Researcher: The target is the Cdc6 C-terminal domain-containing protein from Methanosarcinales.

Target sequence: MGPFDSWINSAQDPPKKSTHRFSEPRSIIITNQIRTLPLHLKFILYAYIRLLDKDKKDFKVTVGYVFEEYKKLTAEFNTYSLSIDNVINCIKELELLGFLECVYICKVPGRIRYIRIFDPAQIPNYISILKEDLDKDKIAAIPYHL

Starting minibinder: QLSRSLELLFRRQIEFLRQVRRVYRQEPDEEDREWYRQKILRLRQYMRELAEEYGDDVSEFWDEFDRIFYGVQ

Co-folded model of the target and the binder:
């Protein structure tokens, strides 16, 4: 009996067919999840997404590219930027949360080769939410600690 | 004294867990249920790593998160 049995494994009739992949609950959950992220996780995710808009076919987004775009973003919002080591940790946190997927270098433990989006279907939602949320913070110039 | 930013982060994640858990329990479609389940599992791992980093300062919030995760509410 696993730690998830009490609420995940409910006994019921076979599930009905899903109505849509764009179901309102998924979109609402993604919106709320992004709004709860620490500010610098939002900046780093948005920096990654901005690189996708600039992306040429076959372009692999590396930590270095994300870091440079992230520094541009923090300058635009008149806020401090984290060290590259802290940005790398943030990228790994975004991977844990299911926003990004890191492709690691074989034989170099923990070294990121390049970064993919975990669920490409969510890109339009990410763009919309992040742009709106961060533009509000730009006006307020709100410092964030964590 | 626990920093306000850290307390707020944990409280927001607890509220988010309550929301996703509610949606998961009501969802009849297996693909959507799996999507919500993966969100919950990933959130728990993220929160575990935060709790390990900050230790006793956040143990109270981690215990609350963990109770909700196992459905002891």
């Amino acid at each position: 009996m696993g730690p998830f049995d009490s609420w995940i494994n409910s006994a019921q009739d076979p599930p009905k067919k899903s109505t849509h992949r764009f179901s309102e609950p998924r979109s609402i959950i993604i919106t709320n999840q992004i709004r709860t992220l620490p500010l610098h996780l939002k900046f780093i995710l948005y920096a990654y997404i901005r690189l996708l808009d600039k992306d040429k076919k076959d372009f692999k987004v590396t930590v270095g590219y994300v870091f440079e775009e992230y520094k541009k973003l923090t300058a635009e919002f008149n806020t401090y930027s984290l060290s590259i080591d802290n940005v790398i940790n943030c990228i790994k946190e975004l991977e844990l949360l299911g926003f990004l997927e890191c492709v690691y270098i074989c034989k170099v433990p923990g070294r990121i080769r390049y970064i993919r989006i975990f669920d490409p279907a969510q890109i339009p939602n990410y763009i919309s939410i992040l742009k709106e949320d961060l533009d509000k913070d730009k006006i307020a110039a709100i410092p964030y600690h964590l | 004294q626990l920093s306000r930013s850290l307390e707020l982060l944990f409280r927001r994640q607890i509220e988010f867990l309550r929301q996703v858990r509610r949606v998961y329990r009501q969802e009849p479609d297996e693909e959507d249920r799996e999507w919500y389940r993966q969100k919950i599992l990933r959130l728990r791992q993220y929160m575990r790593e935060l709790a390990e980093e900050y230790g006793d300062d956040v143990s109270e919030f981690w215990d609350e998160f963990d109770r909700i995760f196992y459905g002891v509410q």

Modeller: All structures and outcomes here come from computation, not from experiment.

Researcher: Rate the binder changes R33->L and L41->I together: helps, hurts, or neutral?

Modeller: Hurts badly, by prediction. In helix 2, binder R33 grazes target Q12 and binder L41 rests on target F4. The variant cannot be placed reliably on the target, so neither change can be singled out. The starting design remains the reference, our best so far.

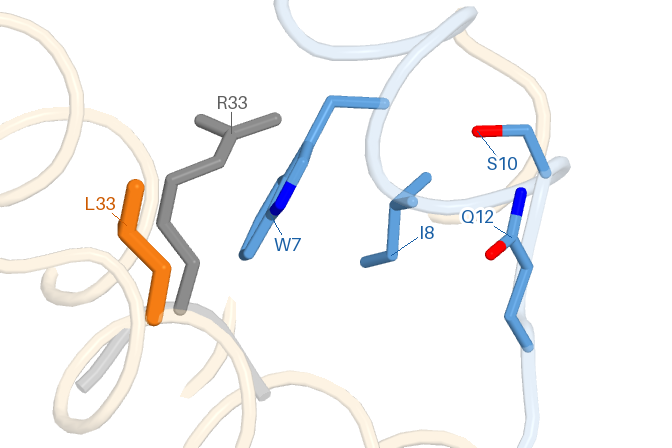
R33->L near target W7, I8, S10 and Q12, with the old side chain gray, the new one orange and target residues blue. Dashes in these pictures mark polar contacts in a single prediction; some don't hold up in repeat predictions, and the text doesn't count them.

Researcher: If we introduce Q19->L, should we expect the binder to improve?

Modeller: Yes, improvement is expected. Binder Q19, in helix 1, touches target I29 and hydrogen-bonds to N32. Leucine keeps only packing against N32, so that hydrogen bond seems dispensable. Leucine favors helices and is easier to bury, which may explain the gain. This becomes the reference.

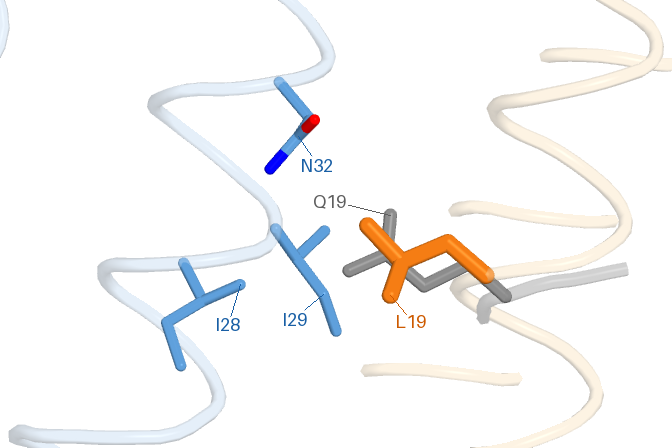
Q19->L beside target I28, I29 and N32.

Researcher: Could V23->L strengthen binding?

Modeller: Yes, predicted binding improves. One turn further along helix 1, valine contacts target P25 and I29, while leucine contacts I28 and I29. The longer side chain plausibly fits this hydrophobic patch better. Binder L6, R12 and L17 also gain contacts with target H145, I142 and W7 respectively, though binder L9 leaves target L146. The reference now carries L19 and L23.

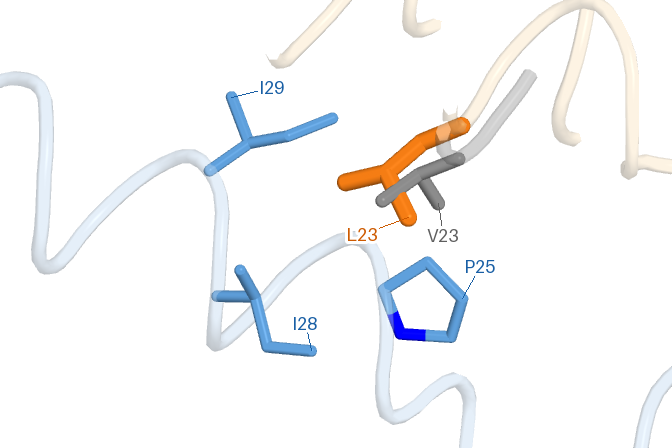
V23->L beside target P25, I28 and I29.

Researcher: How would you rate Q1->M?

Modeller: It is predicted to hurt. Neither residue holds a steady contact from the binder's N-terminal loop. Binder S5, L6 and L17 lose their packing against target P143, H145 and W7, but nothing local explains why.

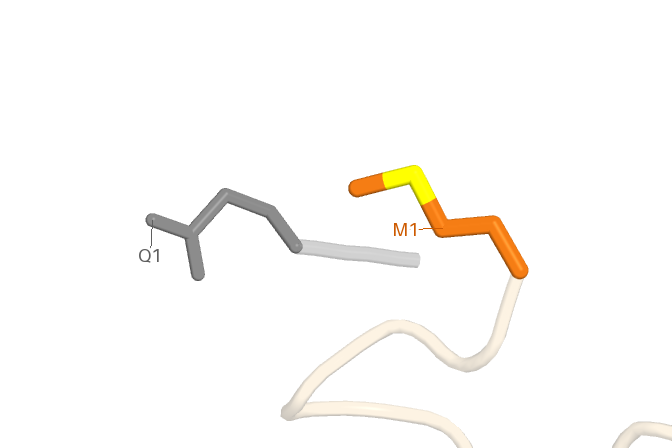
Q1->M, with the old binder laid onto the new pose and no target residue near enough to draw.

Researcher: With Y24->K and Y36->F, should we expect improvement?

Modeller: No, expect a large decline. Binder Y24, in helix 1, lies against target F4, W7 and I8, and lysine gives up all of them. In helix 2, binder F36 keeps tyrosine's contacts with target P25 and I29. Losing an aromatic ring from a nonpolar patch is the likelier cause, though the changes are not separated.

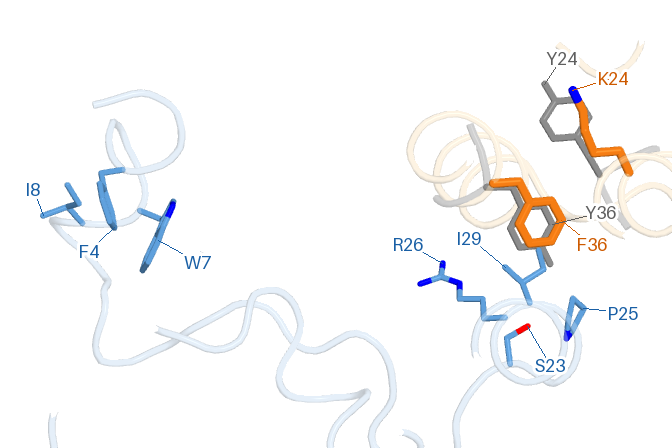
Y24->K and Y36->F with target F4, W7, I8, P25 and I29.

Researcher: Could P28->E boost binding?

Modeller: No, predicted binding falls. Neither side chain steadily touches the target from this loop, but binder R25 loses its hydrogen bond to target S10. Proline's rigidity may help set the turn between helices 1 and 2.

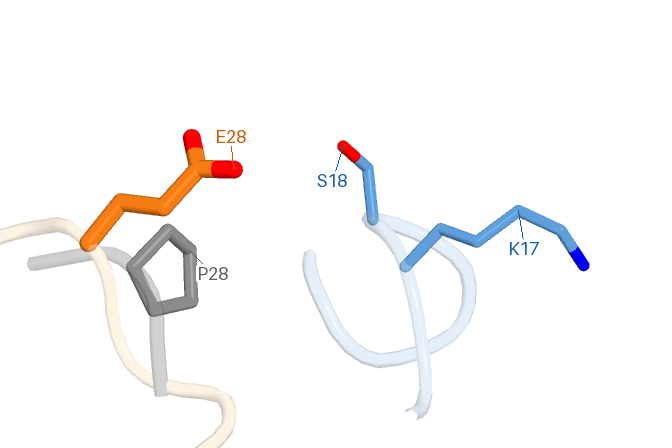
P28->E near target K17 and S18.

Researcher: Does Q45->A help, hurt, or make no difference?

Modeller: It comes out neutral in the prediction. Both glutamine and alanine meet target L96 from helix 2, suggesting that the amide is unnecessary. Binder E49 gains contact with target L96, while helix 1 loses some with the target's C-terminal tail. The reference keeps Q45.

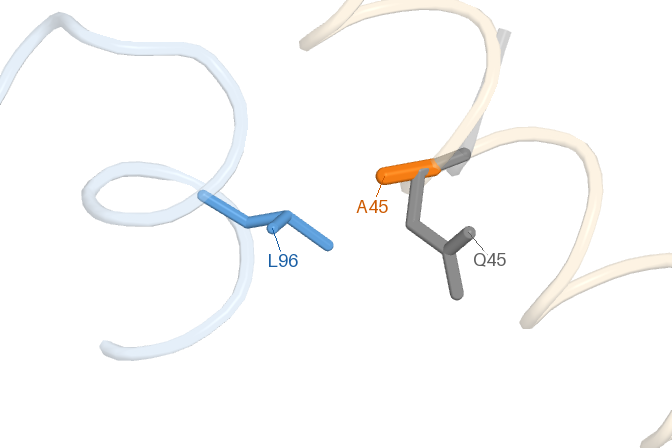
Q45->A beside target L96.

Researcher: If we introduce E27->S, should the binder improve?

Modeller: No, expect a steep decline. Binder E27, in the loop after helix 1, only brushes target P25, and serine makes no stable contact. Yet the binder shifts, losing contacts with target H145, W7 and S10. So slight a local contact hardly explains so large an effect.

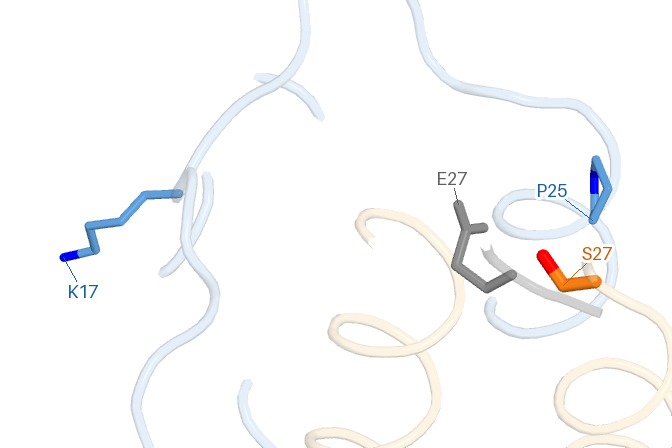
E27->S near target K17 and P25.

Researcher: Could L19->S with Y54->W tighten binding?

Modeller: No, modelled binding is much weaker. Serine scarcely reaches target N32, where leucine rests. Binder Y54, in helix 2, hydrogen-bonds to target H145 and to the backbone of H145 and L146, whereas tryptophan has no hydroxyl and finds no steady contact. Either loss could matter, and a new hydrogen bond from binder K39 to the target's L97 backbone does not compensate.

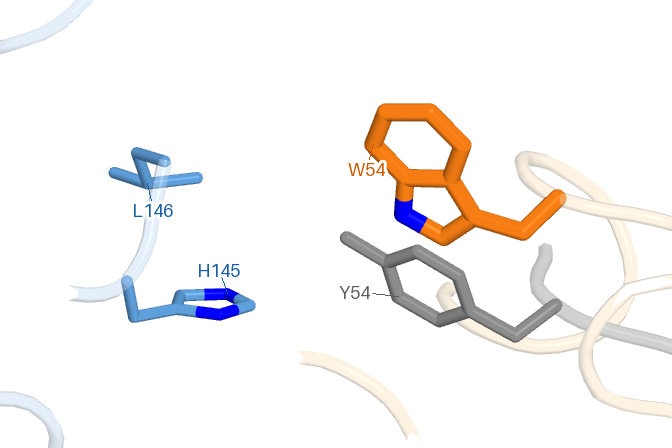
Y54->W beside target H145 and L146.

Researcher: Rate R12->G together with K39->F.

Modeller: The pair is predicted to hurt greatly. Binder R12, in helix 1, lies against target T36 and I142, and binder K39, in helix 2, hydrogen-bonds to target Q33. Glycine can loosen a helix and phenylalanine cannot donate that bond, but with no trustworthy bound structure these remain possibilities.

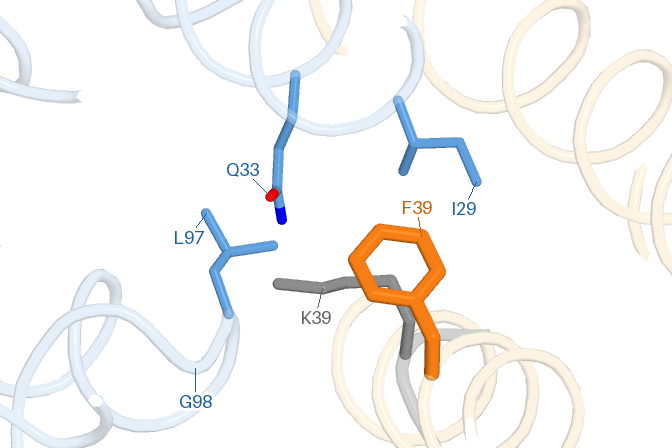
K39->F among target I29, Q33, L97 and G98.

Researcher: Should we expect a better binder from L6->S?

Modeller: No, expect a much poorer one. Binder L6, early in helix 1, touches target H145, and serine does not hold that contact. Packing against target P143, I142 and W7 also drops away, despite gains at target R26 and L96. A small polar residue probably supports this end of the interface less well.

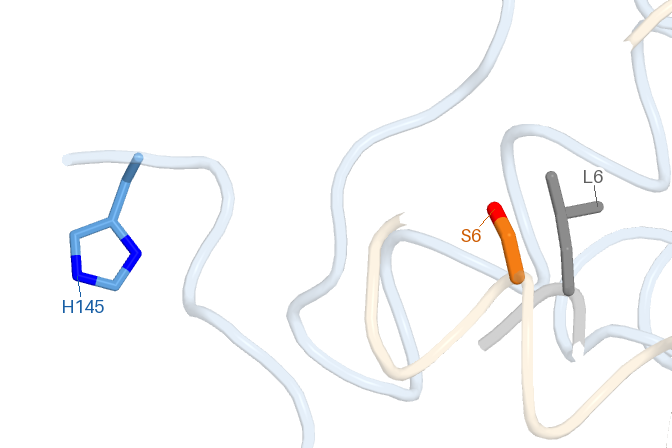
L6->S beside target H145.

Researcher: Could F16->L with Y54->F improve binding?

Modeller: No, predicted binding drops sharply. Binder F16, in helix 1, spans target I29, N32 and Q33, and leucine misses I29. Phenylalanine at binder position 54 lacks the hydroxyl, and the hydrogen bonds to target H145 and L146 vanish. This variant alone cannot apportion the damage.

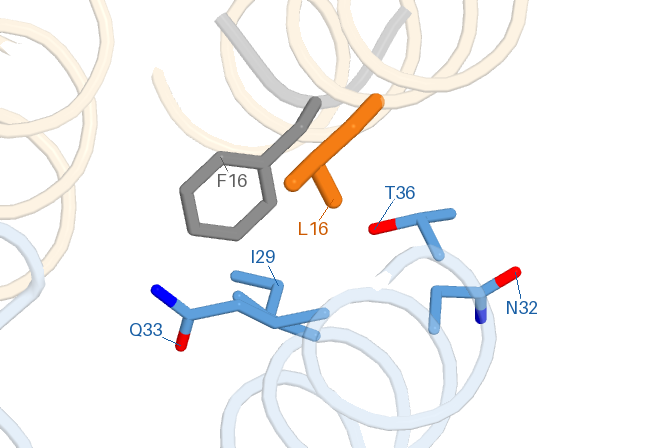
F16->L among target I29, N32, Q33 and T36.

Researcher: Is E31->I helpful, harmful, or neutral?

Modeller: Very harmful, by prediction. Binder E31, early in helix 2, skims target R26. Isoleucine meets target K16 instead, and the binder moves, shedding contacts with target P143, H145 and W7. An acidic residue may suit these basic surroundings better than a hydrophobic one.

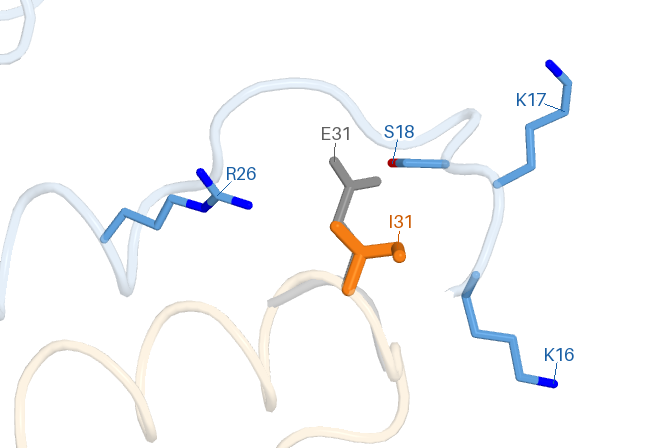
E31->I near target K16, K17, S18 and R26, with the old binder laid onto the new pose.

Researcher: If we introduce Y46->W and E49->M, should we expect improvement?

Modeller: Yes, improvement is expected. Both sit in helix 2. Tryptophan retains tyrosine's hydrogen bond to target E93 and its packing against E93, L96 and L97, while the larger ring also reaches target P38 and L41. Methionine trades a glancing touch on target L96 for packing against E93, and removes a negative charge near that acid. Either change could be responsible. Although some contacts with target P143, H145 and S10 go, both changes join the reference.

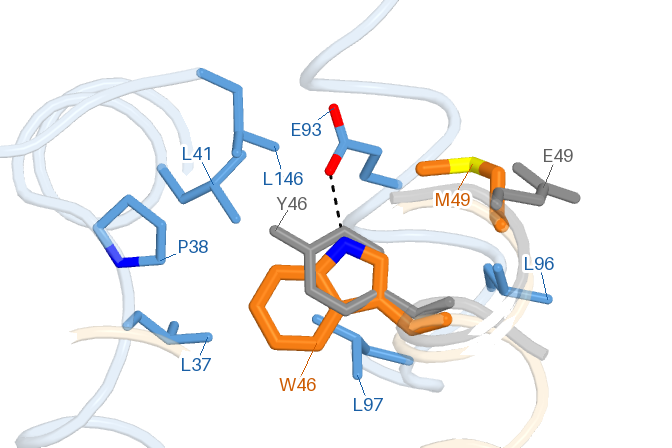
Y46->W and E49->M with target P38, L41, E93, L96 and L97.

Researcher: Could F16->L alone boost binding?

Modeller: No, predicted binding stays level. Leucine again keeps target N32 and Q33 and loses I29. That points to Y54->F as the costly half of the earlier pair, although the reference has since changed. The binder keeps F16.

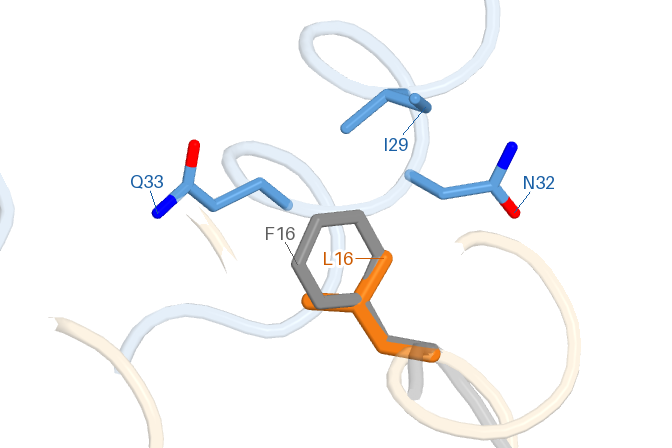
F16->L beside target I29, N32 and Q33.

Researcher: How do you rate L43->W?

Modeller: It is predicted to hurt severely. Binder L43, in helix 2, only just reaches target L97. Tryptophan contacts target Q33, L37 and L97, but binder R37 loses target F4. The bulky ring may crowd the interface, so added contact need not mean a better fit.

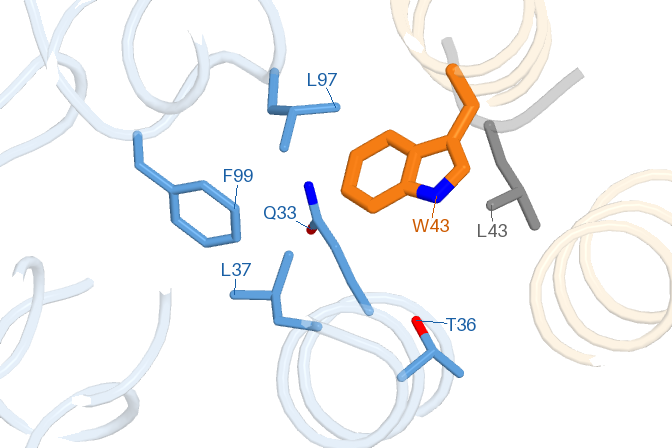
L43->W among target Q33, T36, L37, L97 and F99.

Researcher: On the current reference, should we expect E27->S to help?

Modeller: No, expect a decline, though a milder one than before. A faint contact with target P25 gives way to a faint one with target P15. The contacts again explain little, but glutamate's charge may matter to the loop.

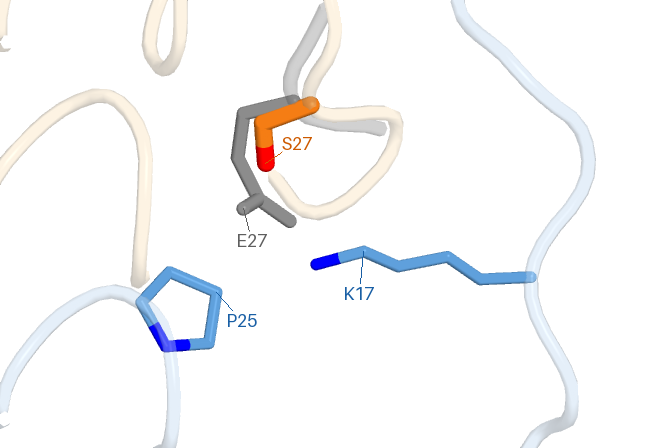
E27->S with target K17 and P25.

Researcher: Could R12->G with V20->M strengthen binding?

Modeller: No, the prediction is far worse. In helix 1, binder R12 rests on target T36 and binder V20 on target I29, and the variant has no dependable placement. Both pairs containing R12->G end this way, which casts suspicion on glycine without isolating it.

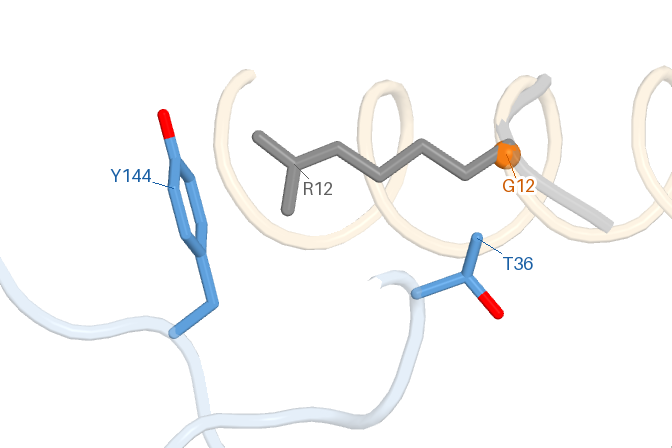
R12->G near target T36 and Y144, with the variant laid onto the earlier design's pose.

Researcher: Rate E31->D: helps, hurts, or neutral?

Modeller: Neutral, as modelled. Aspartate grazes target R26 just as glutamate does. Set beside the isoleucine result, this suggests that charge matters more than length here. The reference keeps E31.

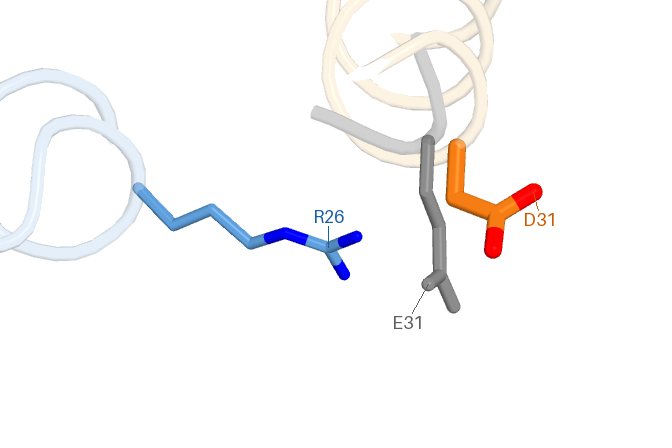
E31->D beside target R26.

Researcher: Which design is best overall?

Modeller: The one carrying Q19->L, V23->L, Y46->W and E49->M. It is predicted to be far better than the start, with a confidently modelled interface.

Final sequence: QLSRSLELLFRRQIEFLRLVRRLYRQEPDEEDREWYRQKILRLRQWMRMLAEEYGDDVSEFWDEFDRIFYGVQ

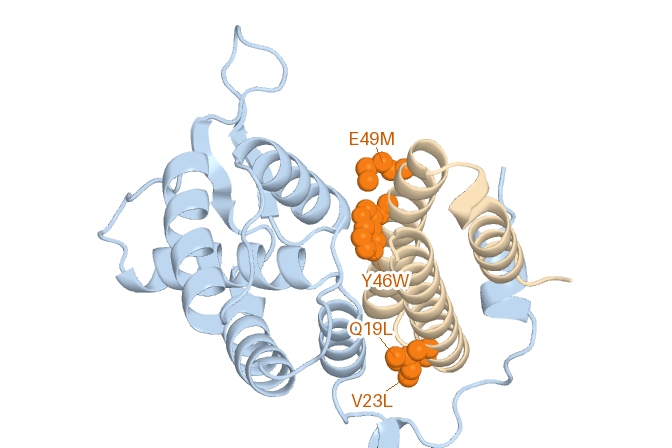
The final complex, with the target pale blue, the binder pale orange and side chains that differ from the start as orange spheres.

Researcher: What does this target want from a binder?

Modeller: The predictions favor nonpolar side chains along target I29, N32 and Q33: leucine at binder positions 19 and 23 and phenylalanine or leucine at 16, alongside binder V20, W35 and Y36. They also favor binder W46 and M49 as a pair, covering the patch around target E93, L96 and L97. Binder aromatics Y24, F69 and Y70 meet the target's N-terminal region.

Polar contacts complete the modelled interface. Binder Q13 hydrogen-bonds to target T36, binder K39 to target Q33, and binder R42 to the backbone of target E95 and L96, while binder D32 forms a salt bridge with target R26.

On the binder, the predictions favor keeping Q1, L6, E27, P28 and an acid at 31, and avoiding tryptophan at 43. Less certainly, because the evidence comes from paired changes, they disfavor glycine at 12 and the loss of tyrosine at 24 or 54.